The target is Dynactin subunit 6 from Hypocreales.

Target sequence: MSSKRHSILPAIDRSGPRPPVHFSSTLTISDNAILQGTHSITMQTETVIHPRSRFESNYGSILIGRRCLVHERTHMGARPADPTAKPGGIVLADYVTIEAGSTIEAGGTEIGEGTIIQAGTIVGSGAKIGKVNNVLYKL

Starting binder sequence: MSLFQSKSPAAREARRYARRQRRRYIREHGRPPSNYFEEEFEADDGTLYDIYFTNGRKFVLRQVPQ

Predicted complex (target, then binder):
């Protein structure tokens, strides 16, 4: 079990709950990557996560497949703009590239194997983009 | 891995702390952490970090307040 320190702040614990994480032993992740939310965040073999990428699991779990590239200033699992979006997280299949500044909305969004999401793109809630395969993940 | 490690004083504190905690674990148990384990660290400037140890690796990530 975690040996978490109790906050020494006098009135309010400002740290929120951390998402459960499942990191591959071969993951490369920036110390300035941002993990938020309460659902699990899984990042599989040989994936590379760049600085200032944000992973938000409040709306559902996040699964990042093998050998993905997630670039700077991306937002994974963003709050859906559509208030009627179905609940759910995001799944990136293997070999997916999310180029800088792109946003992937939550809501059961799936990005298929080998897809490149070009810089500054917003992928809307529940989109099924590219070749969507069964996703295998390893820790 | 300089491309993925912040050079800020707070980040350096967190990495130093993570190294010390890993060494302490090895000293006490005779081997690196082989199970998943996580710890929260607060740098002098108040920046919070999550520190994860698994299979002989350590990961230091900046925490964002919720």

All structures here are computed, and every change in binding reflects how a prediction model rates the interface, not a measurement.

## Binder positions 36 and 39

What happens when Tyr36 goes to Trp and Glu39 to Asn in the starting binder, the first parent sequence?

Tyr36, in a loop, rests against the target's Val21, while Glu39, in the first strand, has no lasting contact. This candidate is expected to be a much weaker binder and is dropped. The model cannot place it reliably. Tryptophan may be too bulky beside Val21, but either replacement could be responsible.

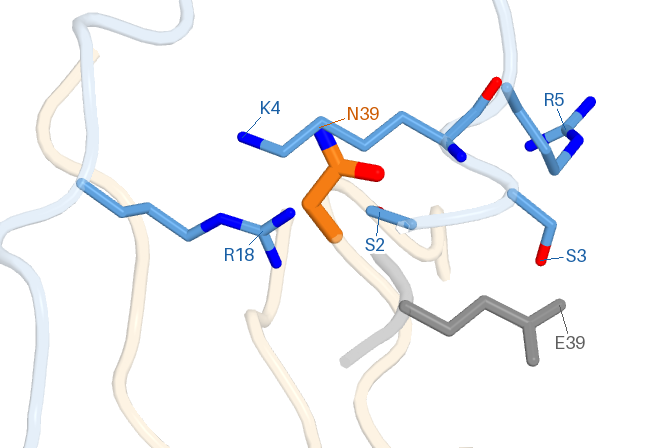
Glu39 to Asn, overlaid on the parent's pose near target Lys4, Arg5 and Arg18, with the old side chain gray, the new one orange and target residues blue. These views use one predicted model apiece and draw its polar contacts as dashes; the description keeps to bonds found in a majority of the models.

## Binder positions 37 and 40

How does the binder fare with Phe37 to Leu and Glu40 to Tyr?

Both lie in the first strand, where Phe37 has no regular target partner and Glu40 grazes the target's Arg18. Much weaker binding is expected, so the parent sequence stays. No dependable complex emerges, and such faint original contacts do little to explain why.

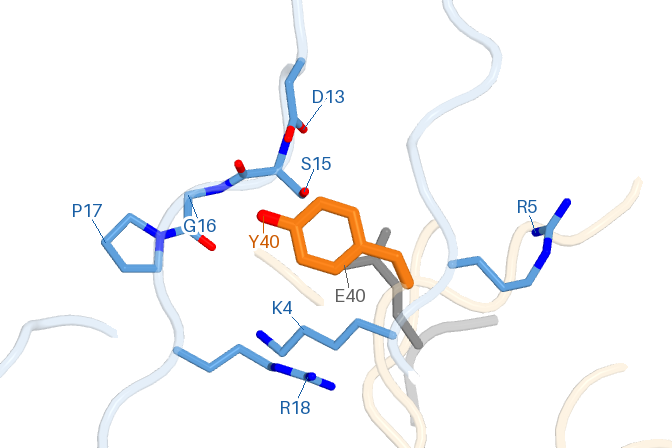
Glu40 to Tyr, overlaid on the parent's pose near target Arg5, Pro17 and Arg18.

## Binder position 50

What does Asp50 to Asn do?

From the second strand, Asp50 lies against the target's Arg18 and forms a salt bridge with it. The candidate is expected to be a weaker binder and is not kept. Its placement becomes uncertain. Asparagine has nearly the shape of aspartate but no charge, which suggests that the negative charge itself matters here.

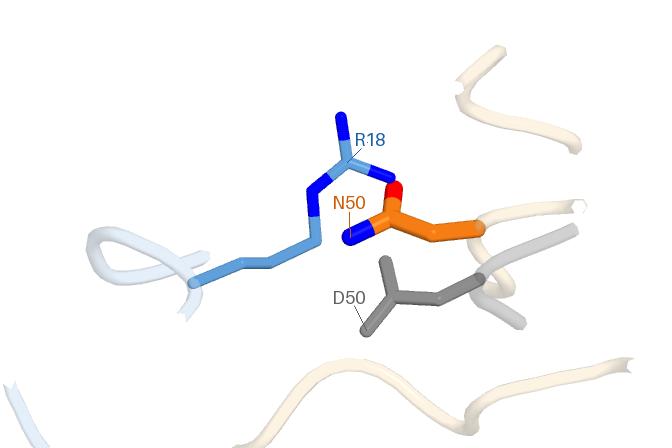
Asp50 to Asn, overlaid on the parent's pose beside target Arg18.

## Binder positions 1 and 39

What follows from Met1 to Asn together with Glu39 to Trp?

Met1, at the chain's tip, brushes the target's Thr28, and Glu39 has no consistent contact. The pair is expected to make a much weaker binder and is set aside. No clear binding arrangement remains. Both candidates that replace Glu39 also remove a negative charge near a basic stretch of the target, a possible but unproven cause.

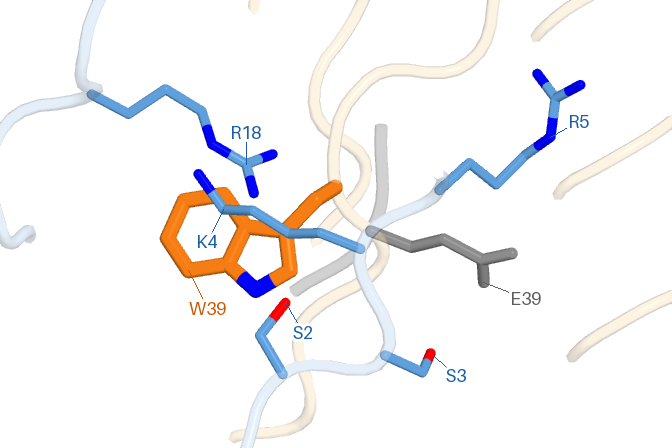
Glu39 to Trp, overlaid on the parent's pose near target Lys4, Arg5 and Arg18.

## Binder positions 38 and 48

What is the effect of Glu38 to Ile with Leu48 to Asn?

Glu38, in the first strand, leans on the target's Arg18, whereas Leu48, in the second, makes no sustained target contact. A much weaker binder is expected, leaving the parent sequence unchanged. The model settles on no trustworthy pose. Isoleucine cannot hydrogen-bond to arginine through its side chain, and asparagine may support the binder's sheet less well than leucine.

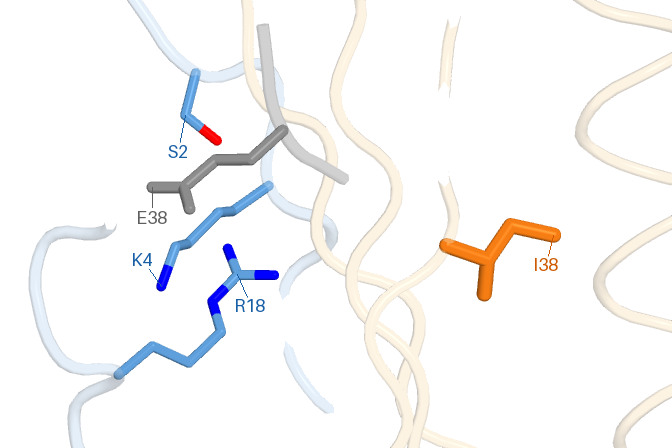
Glu38 to Ile, overlaid on the parent's pose near target Ser2, Lys4 and Arg18.

## Binder position 59, leucine

What comes of Phe59 to Leu?

Phe59, in the third strand, sits on a hydrophobic patch formed by the target's Phe23, Leu27 and Ile29. With leucine, the design is expected to be a much weaker binder, so phenylalanine stays. The complex is no longer well defined. Leucine is also hydrophobic, but it is smaller and has no flat ring, so it probably covers too little of the patch.

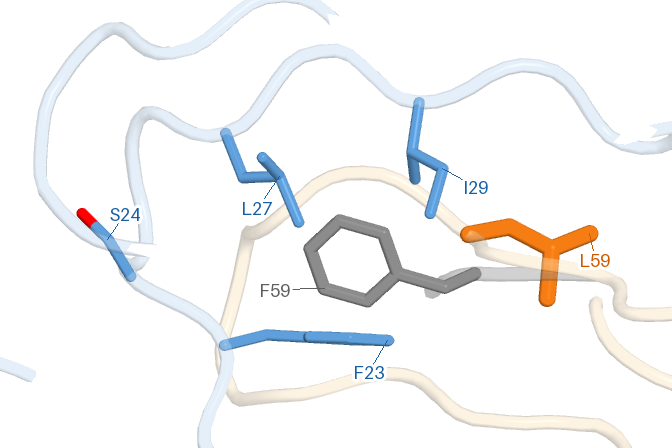
Phe59 to Leu, overlaid on the parent's pose among target Phe23, Ser24, Leu27 and Ile29.

## Binder position 59, tryptophan

And what comes of Phe59 to Trp?

The original ring again touches the target's Phe23, Leu27 and Ile29. This candidate is expected to be a stronger binder and becomes the parent sequence. The binder shifts, and Trp59 keeps hold of the target's Phe23 and Ile29 while trading Leu27 for Ser24 and Ser25. The broader ring system likely covers this surface more fully.

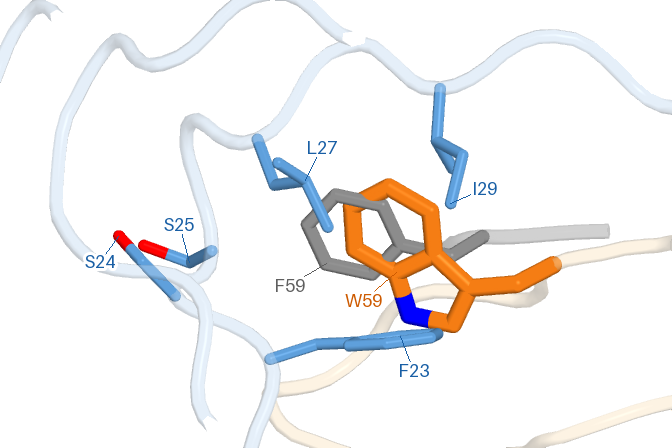
Phe59 to Trp among target Phe23, Ser24, Ser25, Leu27 and Ile29.

## Binder positions 17 and 61

How do Tyr17 to Phe and Leu61 to Ala affect the binder?

Tyr17, in the helix, has no persistent target contact. Leu61, in the third strand, nestles against the target's Ile29 and Leu35. Binding is expected to be much weaker, and neither replacement is kept. The model finds no convincing fit. Alanine probably leaves a gap between hydrophobic side chains, although the helix replacement may contribute.

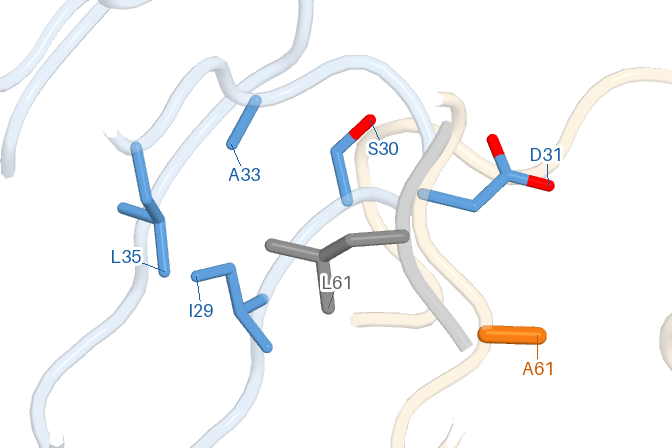
Leu61 to Ala, overlaid on the parent's pose near target Ile29, Asp31, Ala33 and Leu35.

## Binder position 55

What happens with Asn55 to Tyr?

Asn55, in the loop between the second and third strands, hydrogen-bonds to the backbone of the target's Phe23 and touches Ser25. The result is expected to be a much weaker binder, and the parent sequence stands. Its position on the target is unresolved. A large ring may crowd this close approach or suit the turn poorly.

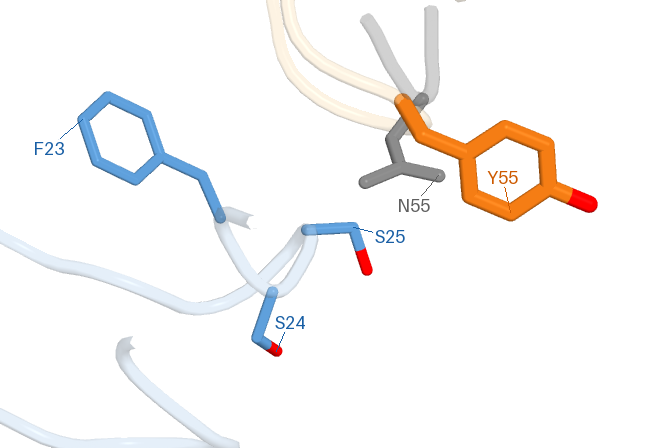
Asn55 to Tyr, overlaid on the parent's pose beside target Phe23, Ser24 and Ser25.

## Binder positions 37 and 38

What do Phe37 to Tyr and Glu38 to Ser do together?

Phe37 has no stable target contact, and Glu38 now only skims the target's Arg18. The expectation is a stronger binder, which takes over as the parent sequence.

In a shifted pose, Tyr37 meets the target's Ile8, Leu9 and Pro10, and Ser38 hydrogen-bonds to Arg18. The binder's Tyr36 gains a hydrogen bond to the target's Pro19 backbone and contact with Pro20, and its Tyr52 reaches Arg18. Binder Phe4, Tyr52 and Asn55 lose touch with target Ile49, Phe23 and Ser25, respectively. A closer fit around Arg18 may outweigh those losses, though neither replacement can be credited alone.

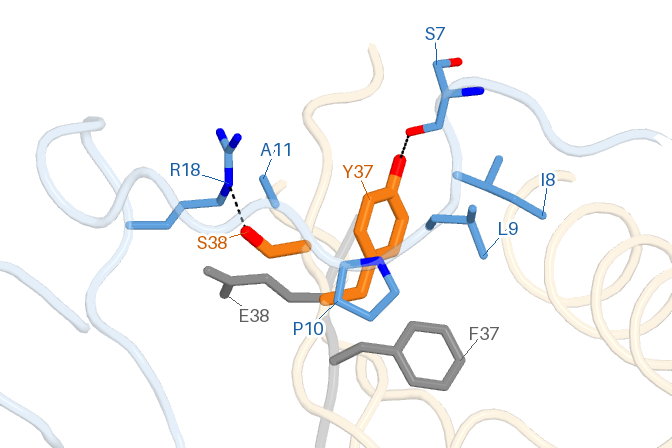
Phe37 to Tyr and Glu38 to Ser near target Ile8, Leu9, Pro10 and Arg18.

## Binder positions 4 and 38

Where do Phe4 to Leu and Ser38 to Arg lead?

Phe4, in the opening loop, touches the target's Thr28, Ser30, Val48 and His50, and its backbone hydrogen-bonds to that of Asp31. Ser38 bonds to the target's Arg18. This version is expected to be a much weaker binder and is discarded. No reliable pose is found. Leucine may underfill the ring's site, and the new arginine could repel Arg18.

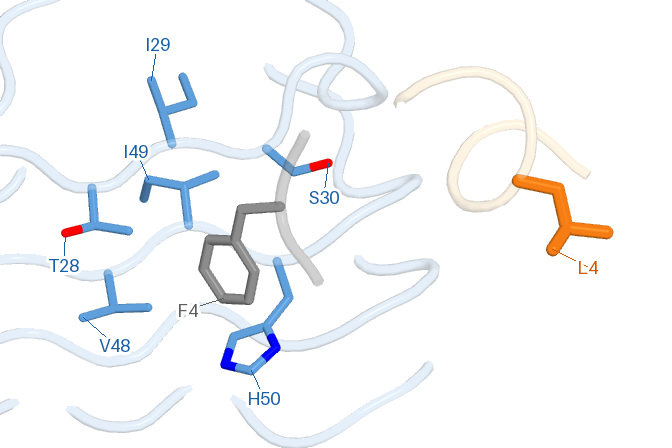
Phe4 to Leu, overlaid on the parent's pose near target Thr28, Ser30, Val48 and His50.

## Binder positions 39 and 61

What results from combining Glu39 to Asn with Leu61 to Ala?

Glu39 lightly touches the target's Arg18, while Leu61 contacts its Ile29, Asp31, Ala33 and Leu35. The combination is expected to be a much weaker binder and goes no further. The model is unsure where it sits. Lost hydrophobic bulk at position 61 is a plausible cause, but neither replacement is ever tested alone.

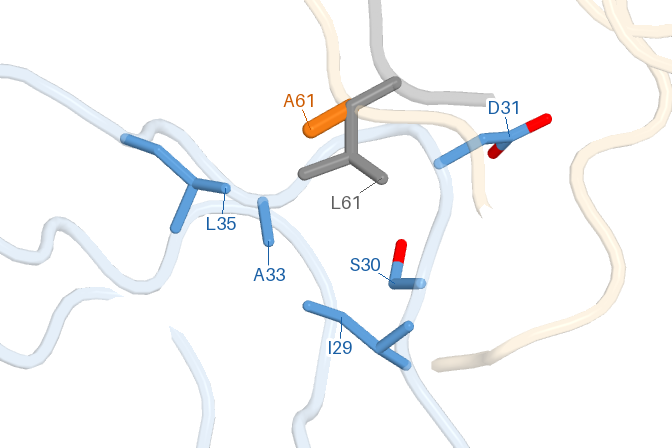
Leu61 to Ala near target Ile29, Asp31, Ala33 and Leu35.

## Binder positions 24 and 60

How does the design respond to Arg24 to His and Val60 to Asn?

Arg24, in the helix, grazes the target's His6 and Ile8, and Val60, in the third strand, just reaches its Asp31. Much weaker binding is expected, so the parent sequence is retained. The predicted arrangement is unreliable, which these marginal contacts do not explain. Asparagine favors strands less than valine does and may unsettle the binder's sheet.

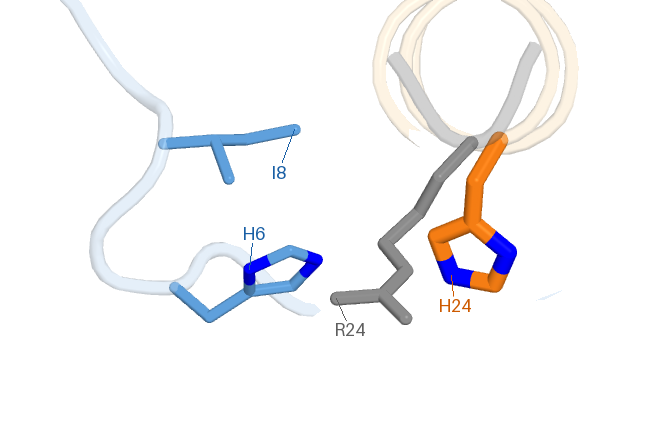
Arg24 to His, overlaid on the parent's pose near target His6 and Ile8.

## Binder positions 36 and 59

What about Tyr36 to Ile alongside Trp59 to Phe?

Tyr36 hydrogen-bonds to the target's Pro19 backbone and lies on Pro20 and Val21. Trp59 covers the target's Phe23, Ser24 and Ile29. This candidate is expected to be a much weaker binder and is not carried forward. It has no well-supported pose. Isoleucine lacks tyrosine's ring and hydroxyl, and phenylalanine offers less surface than tryptophan, so two contact sites may suffer at once.

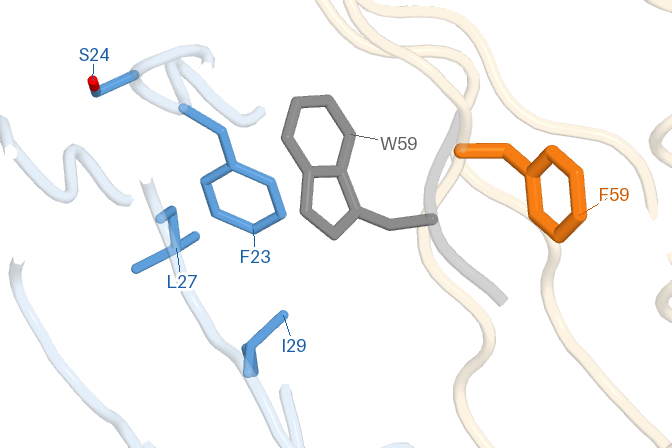
Trp59 to Phe, overlaid on the parent's pose among target Phe23, Ser24, Leu27 and Ile29.

## Binder positions 40 and 50

What changes with Glu40 to Asp and Asp50 to Val?

Glu40 has only glancing contact with the target's Arg18, whereas Asp50 presses against it and forms the salt bridge. A much weaker binder is expected, and both replacements are dropped. The model cannot position it with confidence. Valine cannot pair with arginine's charge, which fits the earlier asparagine result, though shortening Glu40 may also matter.

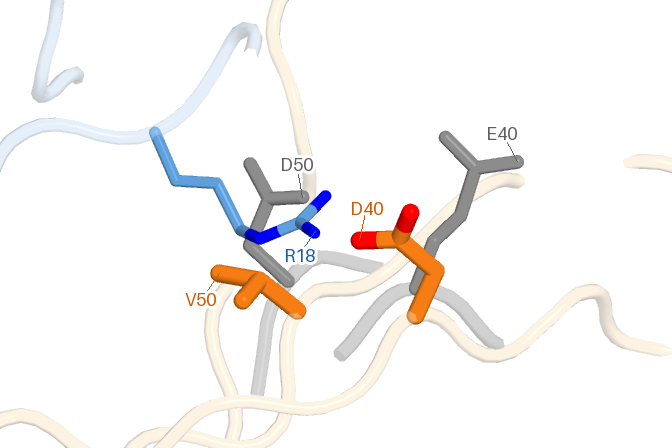
Glu40 to Asp and Asp50 to Val, overlaid on the parent's pose beside target Arg18.

## Binder positions 55 and 58

What is the outcome of Asn55 to Gly with Lys58 to Ala?

Asn55 hydrogen-bonds to the backbone of the target's Phe23, and Lys58, in the third strand, has no regular target contact. The design is expected to be a stronger binder and becomes the parent sequence.

Gly55 only brushes the target's Phe23 and Ser25, Ala58 still has no lasting contact, and the binder's Trp59 regains Ser25. The hydrogen bond from position 55 therefore seems dispensable. Glycine may ease a turn that tyrosine would crowd, but its effect cannot be separated from that of Ala58.

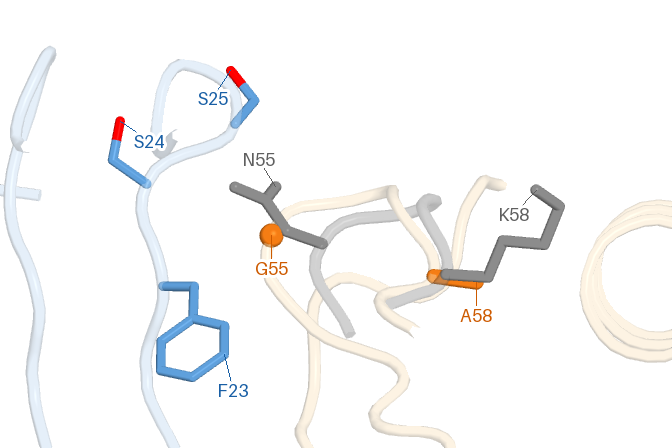
Asn55 to Gly and Lys58 to Ala, with target Phe23, Ser24 and Ser25.

## Binder positions 34 and 59

What do Ser34 to Glu and Trp59 to Phe bring?

Ser34, in a loop, has no consistent target contact, while Trp59 spans the target's Phe23, Ser24, Ser25, Leu27 and Ile29. The candidate is expected to be a much weaker binder, so the parent sequence stays.

Glu34 finds no steady partner, and Phe59 loses both target serines. The binder shifts, and its Tyr36 lets go of the target's Pro19, Pro20 and Val21. Binder Asn35 and Tyr37 now touch target His22 and Arg18, respectively, and binder Thr54 bonds to the backbone of target Phe23, apparently without compensating. The smaller ring is a likely contributor, though Glu34 may share responsibility.

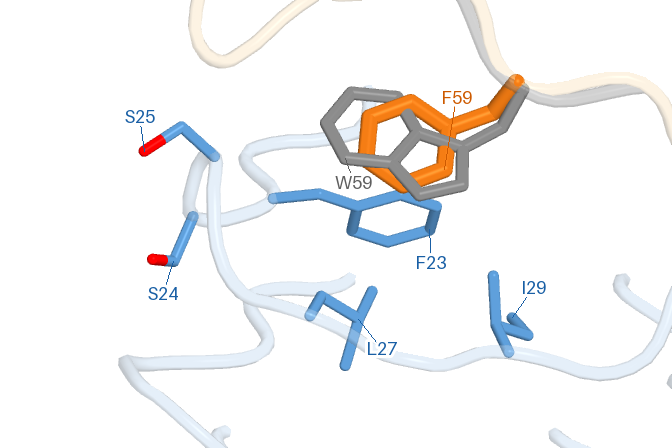
Trp59 to Phe among target Phe23, Ser24, Ser25, Leu27 and Ile29.

## What the target wants

The best design carries Phe37 to Tyr, Glu38 to Ser, Asn55 to Gly, Lys58 to Ala and Phe59 to Trp. It has a confidently modelled interface and is expected to be a much stronger binder than the starting sequence.

Final binder sequence: MSLFQSKSPAAREARRYARRQRRRYIREHGRPPSNYYSEEFEADDGTLYDIYFTGGRAWVLRQVPQ

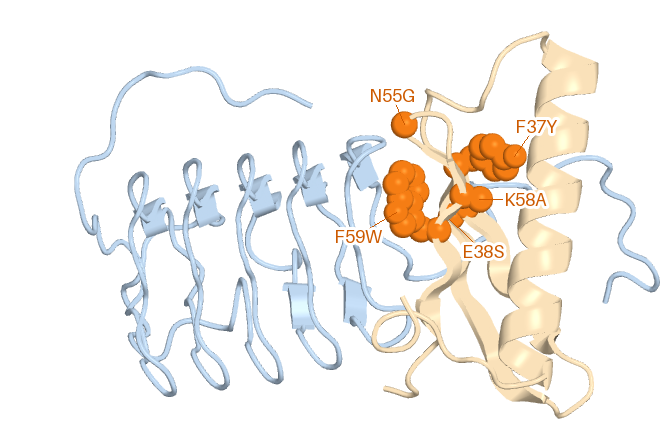
The whole final complex, with the target pale blue, the binder pale orange and side chains that differ from the start as orange spheres.

The predictions favor a broad aromatic at binder position 59, over the target's Phe23, Leu27 and Ile29: tryptophan ranks above phenylalanine, and phenylalanine above leucine. They also favor a negative charge at position 50, paired with the target's Arg18.

Evidence from paired replacements is less direct. It supports a small hydrogen-bonding side chain at 38 beside target Arg18, Tyr36 against target Pro19 to Val21, Phe4 near target Val48 and His50, Leu61 against target Leu35, and glycine at 55. Tyr37 and Ala58 arrive with gains but are not among the final steady contacts. Binder Ser6, Tyr52, Thr54, Arg57 and Arg62 also hold the modelled interface but are never varied.

The predictions argue against shrinking the hydrophobic side chains at 4, 59 and 61, neutralizing Asp50 or putting a bulky ring at 55, and more tentatively against a positive charge facing the target's Arg18.